Interviewer: The site on this Desulfococcus RNA 2',3'-cyclic phosphodiesterase mixes arginines with exposed hydrophobic side chains. How does a nanobody satisfy both?

The target is MDRIRAFIAFKIPESVLCHIRSIQETLAAGGISMRWTPVENVHLTLKFLGDIRPTAVESIFEAMTGSVQAAFPLRFSAKGLGVFPGIHRPRVLWIGLKGDTALLIDLQRRLDVALEALGFAPELRSFKAHLTIGRARGPLNPQKLALLLASAGSAESPQFSVDKLILFQSELYPRGPIYTELKTAVLAG

The starting nanobody is QVQLQESGGGLVQAGGSLRLSCTVSGRTYSRYAMGWFRQAAGKGREFVAAMSWGSGATYHTDSVKGRFTISKDSAKNTMYLQMNSLKPEDTAVYYCAHGFDDDGNPTEDDYDNWGQGTQVTVSS

Computed backbone of the complex, before any changes:
Amino acid sequence: MDRIRAFIAFKIPESVLCHIRSIQETLAAGGISMRWTPVENVHLTLKFLGDIRPTAVESIFEAMTGSVQAAFPLRFSAKGLGVFPGIHRPRVLWIGLKGDTALLIDLQRRLDVALEALGFAPELRSFKAHLTIGRARGPLNPQKLALLLASAGSAESPQFSVDKLILFQSELYPRGPIYTELKTAVLAG
Amino acid sequence: QVQLQESGGGLVQAGGSLRLSCTVSGRTYSRYAMGWFRQAAGKGREFVAAMSWGSGATYHTDSVKGRFTISKDSAKNTMYLQMNSLKPEDTAVYYCAHGFDDDGNPTEDDYDNWGQGTQVTVSS
């Protein structure tokens, strides 16, 4: 295999994944039909790389390490449900992040710059910190959706920290993707 | 509304090459992907390749890796599929698709705008 599918993300701790599972179950019980993200696959993604050569892994890791240099672990809670692009044509259901979001945005921009030097095109739009928890199967009633999102989205997860920025390999299988950790850059402070 | 215009299909002998084009016009999502899918006679539509338009990250199904390359020309709002080392098994109608893309990992259900298709026929 000449190429592997890769992305760079933080893992989400189990306590937050339990919170997300409860929200998915509540929305499903309320009649919202989605392709629900398996909670073990929920992650805070900073960059999707697409297909890369395995020989690029080390240089990508060096860029990651440089980007997190002198960064402290980031602290968040998850709260607030929304959809992209909007309530009248929802495609992605997400939960928002509260906390060190300004620091996360700065980290993402440093990473984007470092990866551009390796030939990865930068993201031209503003980074929005979020966790994807479901994807639309088809049209949804906007009024019903808005009410359920406001109700289910009022709960706040336990506070959590992320301190390990991971380069993941993604392999696609019929039952969904399997992620393998290739490299880890630590936010030590 | 997004409009997609495909071109470049045709008849080619095994081992040959073709380049498909898809021009995008109209109001796109702020975050979108473009993809190529194909459907052989009597079979379901299958994923071939995709590109996240903002990041340029690309994805290919395993059966075409090393042979097909997706690319874009942002100035012309055009996506390409360069198809090399074509096999009779690549014979299909090829569809250009456009969809919302928040994470660079789109699936067929994410694509909500489709072209009319262009026939690719690979003779043995």
């Amino acid at each position: 295999m000449d190429r592997i599918r890769a992305f760079i993300a933080f893992k989400i701790p189990e306590s937050v994944l339990c919170h997300i599972r409860s929200i998915q179950e509540t929305l499903a019980a309320g009649g919202i039909s989605m392709r629900w993200t398996p909670v073990e696959n929920v992650h805070l993604t900073l960059k999707f790389l697409g297909d890369i050569r395995p020989t690029a892994v080390e240089s990508i890791f060096e860029a990651m390490t440089g980007s997190v240099q002198a960064a402290f672990p980031l602290r968040f809670s998850a709260k607030g449900l929304g959809v992209f692009p909007g309530i009248h044509r929802p495609r992605v259901l997400w939960i928002g992040l509260k906390g060190d979001t300004a620091l996360l945005i700065d980290l993402q921009r440093r990473l984007d710059v470092a990866l551009e030097a390796l030939g990865f095109a930068p993201e031209l739009r503003s980074f929005k910190a979020h966790l994807t928890i479901g994807r639309a199967r088809g049209p949804l009633n906007p009024q019903k959706l808005a009410l359920l999102l406001a109700s289910a989205g009022s709960a706040e997860s336990p506070q959590f920290s992320v301190d390990k920025l991971i380069l993941f390999q993604s392999e696609l299988y019929p039952r969904g993707p399997i992620y393998t950790e290739l490299k880890t850059a630590v936010l030590a402070g | 509304q997004v409009q997609l215009q495909e071109s470049g299909g045709g008849l080619v002998q095994a081992g040959g090459s073709l380049r498909l084009s898809c021009t995008v016009s109209g109001r796109t999502y702020s975050r979108y992907a473009m993809g190529w899918f194909r459907q052989a006679a009597g079979k379901g539509r299958e994923f071939v390749a995709a590109m996240s338009w903002g990041s340029g990250a690309t994805y290919h199904t395993d059966s075409v890796k090393g042979r097909f390359t997706i690319s874009k020309d942002s100035a012309k709002n055009t996506m390409y599929l360069q198809m090399n080392s074509l096999k009779p098994e690549d014979t299909a109608v090829y569809y250009c698709a456009h969809g919302f893309d928040d994470d660079g990992n789109p699936t067929e259900d994410d694509y909500d705008n489709w072209g009319q298709g262009t026939q690719v026929t690979v003779s043995s």

Designer: That is the chemical problem. Every structure and outcome here is computed, with no affinity measured. Numbering runs sequentially along each chain, without an antibody scheme, and substitutions are always in the binder.

Interviewer: Is the interaction likely to be reinforced by Y32F/F100L/N105I? In CDR3, F100 rests on target F84, P85, R91 and V92, while N105 and CDR1's Y32 only graze the target.

Designer: No, likely badly undermined, with no reliable pose predicted. Leucine may underfill the aromatic ring's place, though any of the three could be responsible.

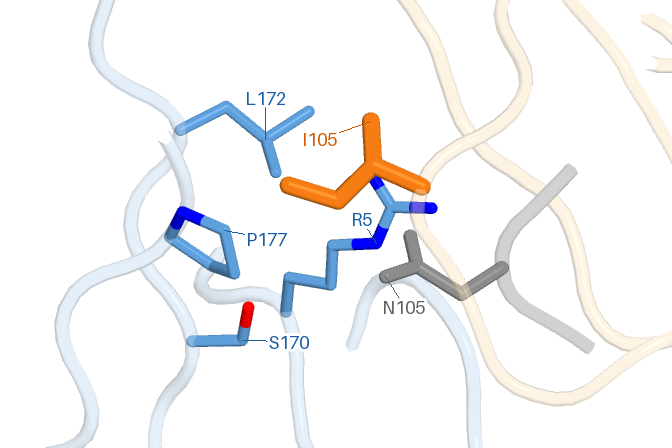
N105I near target R5, S170 and L172, with the old side chain gray, the new one orange and target residues blue. Dashes in these pictures mark polar contacts in a single prediction; the text follows the consensus of the predictions, so the two can differ.

Interviewer: Rate Y29F/S30Y/Y59H. Y29 lies on target P85 and hydrogen-bonds to R89, S30's backbone bonds to target R125, and CDR2's Y59 leans on target R5 and G50.

Designer: It hurts, by prediction, and the pose becomes uncertain. Losing Y29's hydroxyl or crowding position 30 might contribute.

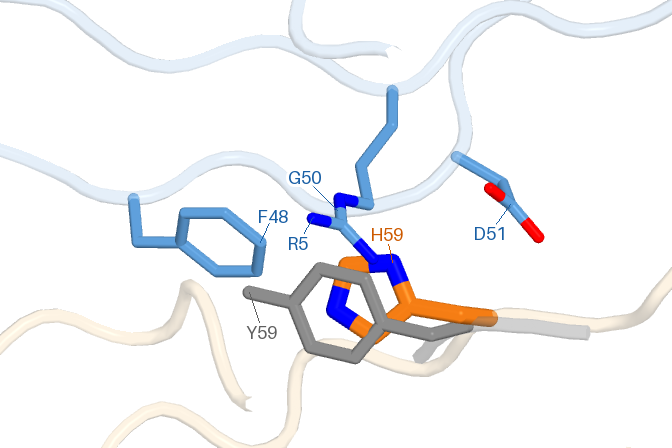
Y59H beside target R5, F48, G50 and D51.

Interviewer: Does S55F/A57V/Y59R, all in CDR2, tend to improve or spoil binding? S55 brushes target F48, A121 and E123, and A57 sits against target L49.

Designer: It is predicted to spoil it severely, leaving no dependable pose. An arginine beside target R5 could be repelled.

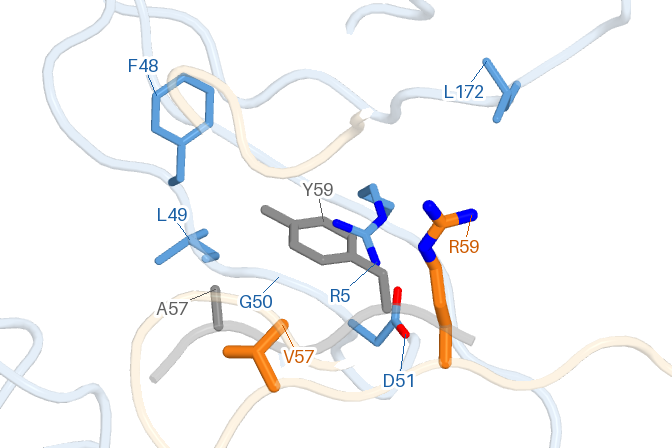
Y59R and A57V near target R5, L49 and D51.

Interviewer: Is S52R/P106L likely to reinforce the interaction? Neither old residue, in CDR2 and CDR3 respectively, has a lasting target contact.

Designer: Yes, likely reinforced, and this becomes the current lead. The pose shifts, with R52 against target F48 and L106 against target R5 and L172. Both longer side chains probably cover previously unused surface.

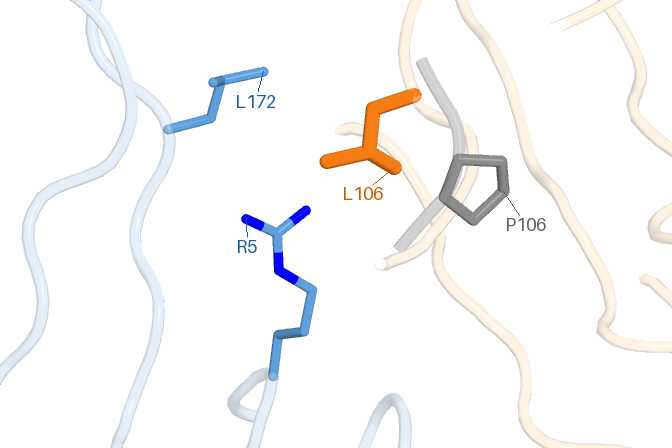
P106L by target R5 and L172, with the old binder laid onto the new pose.

Interviewer: Rate D102L/D109Y in CDR3. D102 hydrogen-bonds to target T132 and pairs with R135; D109 forms a salt bridge with target R35.

Designer: Neutral in prediction, so the current lead stays. Both salt bridges go, but L102 packs against target R91 and R135, and Y109 keeps a backbone bond to target R91. New packing may offset the lost charges.

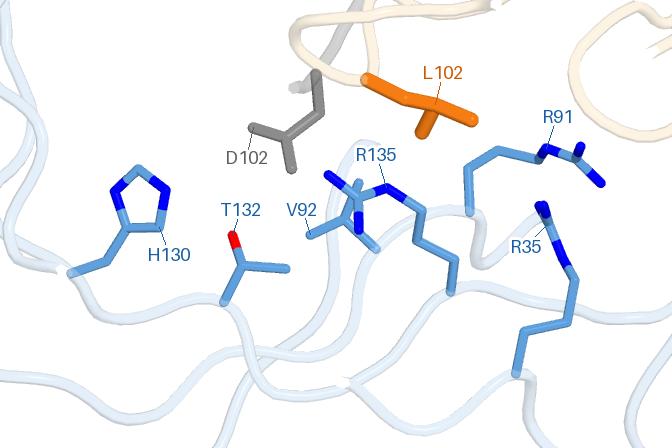
D102L among target R91, V92, T132 and R135.

Interviewer: Does Y29I/Y59I/D103N tend to improve or spoil binding? The tyrosines lie against target P85, R89 and R91, and R5 and G50, respectively; D103 pairs with target R135.

Designer: It is expected to spoil it badly, and no trustworthy pose emerges. Two rings and a charge vanish together, so the cause is unresolved.

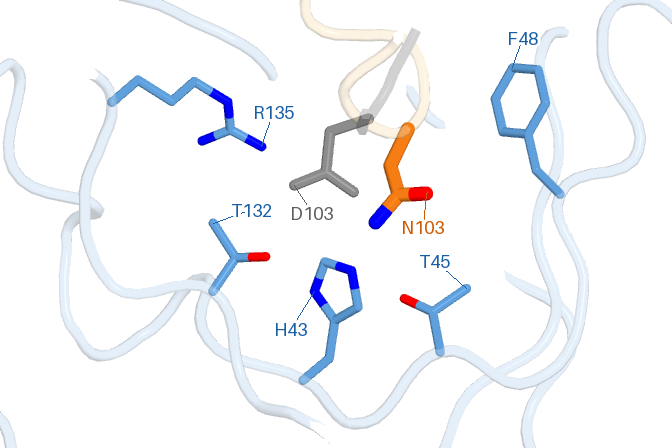
D103N near target T45, F48 and R135.

Interviewer: Is Y59Q/D109L likely to reinforce the interaction? Y59 still rests on target R5 and G50, and D109 holds target R35 through both charge and backbone.

Designer: Yes, likely reinforced, making this the current lead. Q59 hydrogen-bonds to target R5 and touches F48. L109 loses the salt bridge but keeps its packing on target R35 and its backbone bonds to R35 and R91. A flexible, neutral amide plausibly suits R5, while position 109 seems not to need charge.

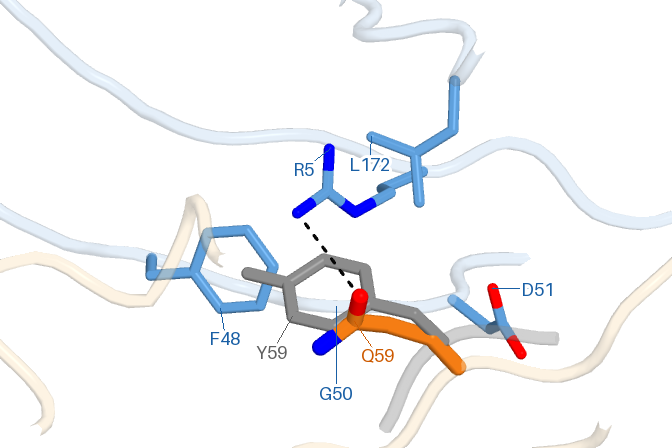
Y59Q beside target R5, F48 and G50.

Interviewer: Rate R27Y/R52Y/D110E. CDR1's R27 skims target R89, R52 lies on target F48, and CDR3's D110 bridges target R35 and R135.

Designer: It hurts, in the model. Y27 makes no lasting contact, Y52 still meets target F48, and E110 keeps only the R35 salt bridge. The longer acid may fit less well between the arginines.

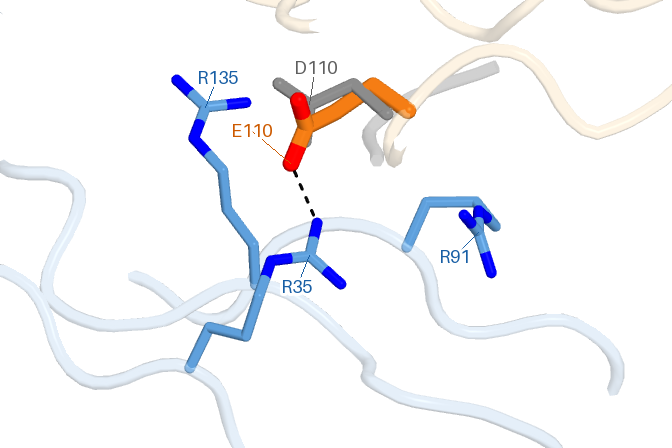
D110E among target R35, R91 and R135.

Interviewer: Does T58V/D102N/D112N tend to improve or spoil binding? T58 bonds backbone to backbone with target D51, D102 hydrogen-bonds to target H130 and T132, and CDR3's D112 pairs with target R89 and R91.

Designer: It is predicted to spoil it greatly, with no credible pose. Neutralizing two acids at such a basic site is a plausible cause.

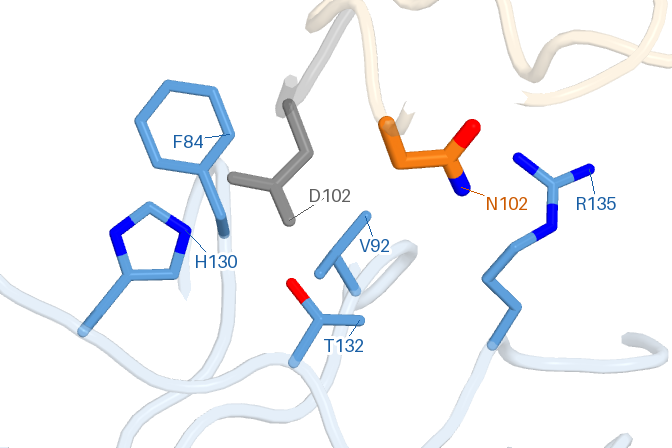
D102N near target H130, T132 and R135.

Interviewer: Is D102S/G104D likely to reinforce the interaction? D102 has those same hydrogen bonds, and G104's backbone bonds to target R5.

Designer: No, likely heavily undermined. S102 merely touches target V92. D104 engages target T132 and R135, but binder D103 loses its R135 bridge and Q59 its R5 bond. Moving the acid seems to disturb its neighbours.

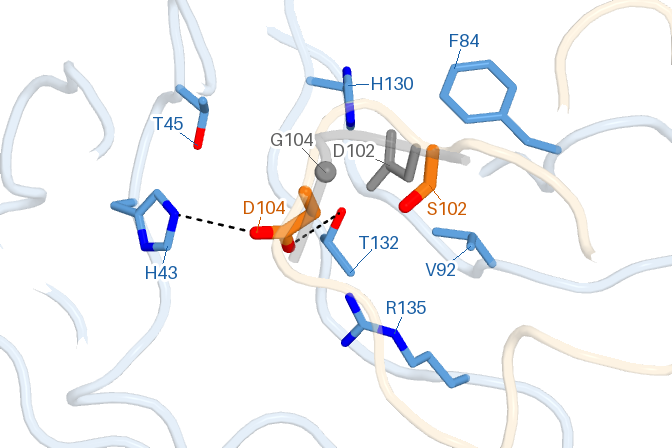
D102S and G104D among target V92, H130, T132 and R135.

Interviewer: Rate R52I/D112F. R52 rests on target F48, and D112 pairs with target R89 and R91.

Designer: It hurts, computationally. I52 still meets target F48 and F112 lies against R91, but both of position 112's salt bridges disappear. Packing probably cannot replace them.

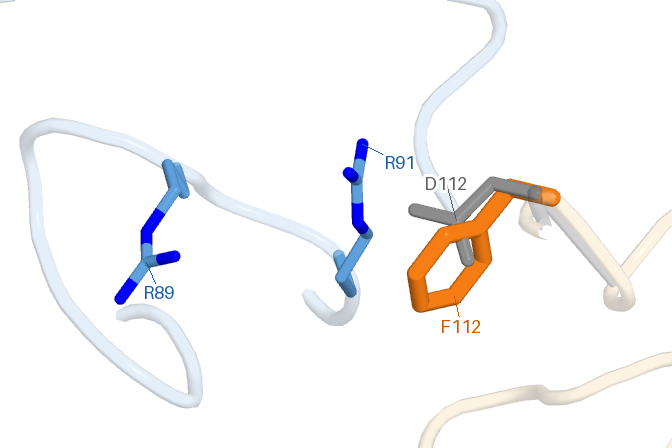
D112F beside target R89 and R91.

Interviewer: Does Y32W/G104I tend to improve or spoil binding? Y32 grazes target R125, and G104 has its backbone bond to target R5.

Designer: It tends to spoil it, in prediction. W32 finds no stable partner, and I104 presses on target H43 and R135 while binder D102 loses its H130 bond. The loop may need glycine's small size.

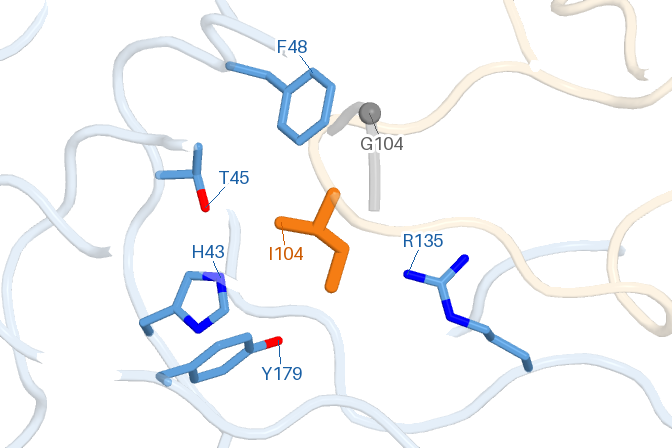
G104I near target H43, T45 and R135.

Interviewer: Is S30G/G54N/S55Q likely to reinforce the interaction? S30's backbone bonds to target R125, G54 brushes that arginine, and S55 skims target A121 and E123.

Designer: Yes, likely reinforced, and it becomes the current lead. Q55 hydrogen-bonds to the backbone of target A121 and lies against E123. G30 loses contact, N54 only grazes target L124, and binder T58 and H60 release target D51. Glutamine's reach may explain the gain, though it is not isolated.

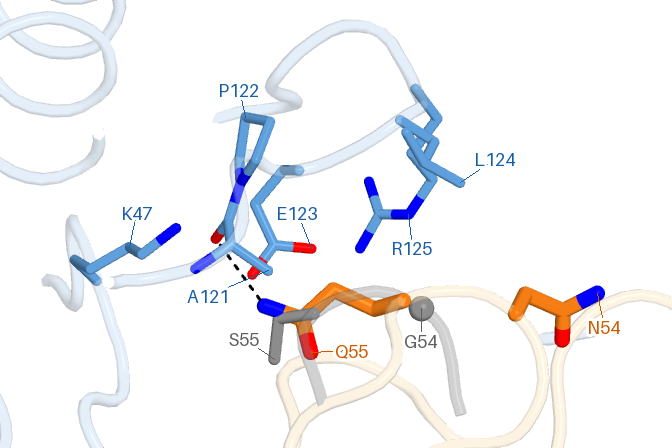
S55Q and G54N by target A121, E123, L124 and R125.

Interviewer: Rate Y29R/F100D. Both rings touch target P85 and R91; Y29 also meets R89, and F100 meets F84 and V92.

Designer: It hurts sharply, by prediction, and no convincing pose remains. Charges probably suit this patch poorly: one faces arginines of like sign, the other hydrophobic side chains.

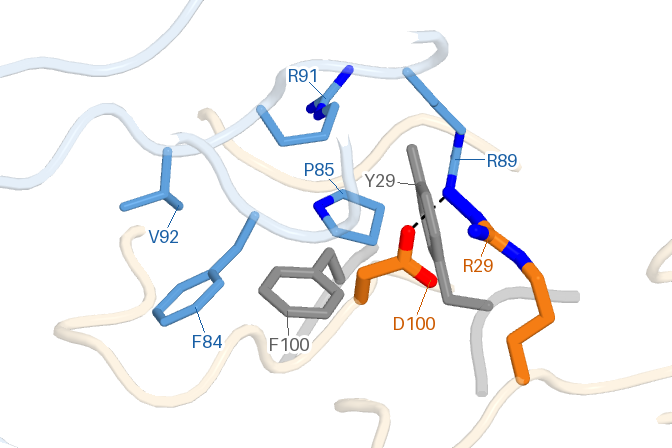
F100D and Y29R among target F84, P85, R89, R91 and V92.

Interviewer: Does G104D/N105P tend to improve or spoil binding? G104 now just brushes target F48, while N105 lies against it and hydrogen-bonds to target R5.

Designer: It is expected to spoil it. D104 bonds to target H43, T45, T132 and R135, and P105 packs on target F7, F48 and S170. Yet N105's R5 bond goes, as do binder R52's bridge to E123 and Q55's bond to A121. Local gains may come at CDR2's expense.

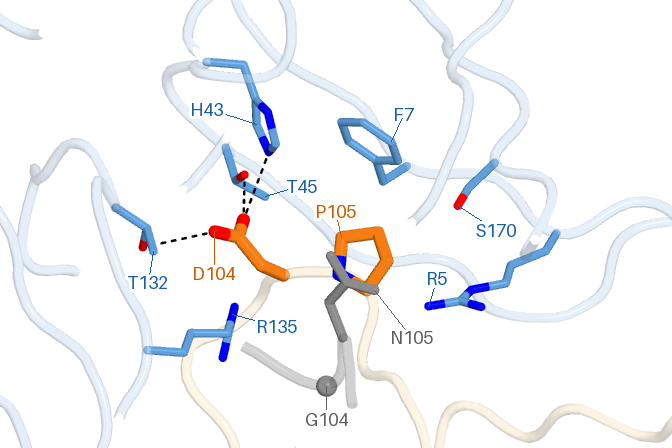
N105P and G104D near target R5, F7, T132 and R135.

Interviewer: Which design comes out best?

Designer: The one carrying S30G/S52R/G54N/S55Q/Y59Q/P106L/D109L. Its predicted interface is confident and ranks far above the start.

Its sequence is QVQLQESGGGLVQAGGSLRLSCTVSGRTYGRYAMGWFRQAAGKGREFVAAMRWNQGATQHTDSVKGRFTISKDSAKNTMYLQMNSLKPEDTAVYYCAHGFDDDGNLTELDYDNWGQGTQVTVSS

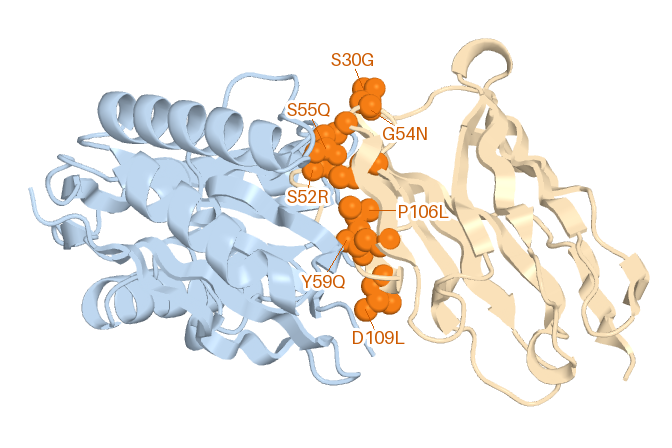
The final complex, target pale blue and binder pale orange, with substituted side chains as orange spheres.

Interviewer: What does this target want from a binder?

Designer: The predictions favor aromatic rings at binder positions 29 and 100, over the patch around target P85, and aspartates at 110 and 112, facing target R35, R135 and R91. They favor neutral amides at 59 and 105 for target R5, glutamine at 55 for the A121 backbone, arginine at 52 near E123, and leucines at 106 and 109. Aspartate at 102 serves target H130 and R125, although leucine was tolerated in one pairing.

They disfavor charging the aromatic positions, replacing G104 or removing D112's charge. Since substitutions always come in groups, each single-position preference remains an inference.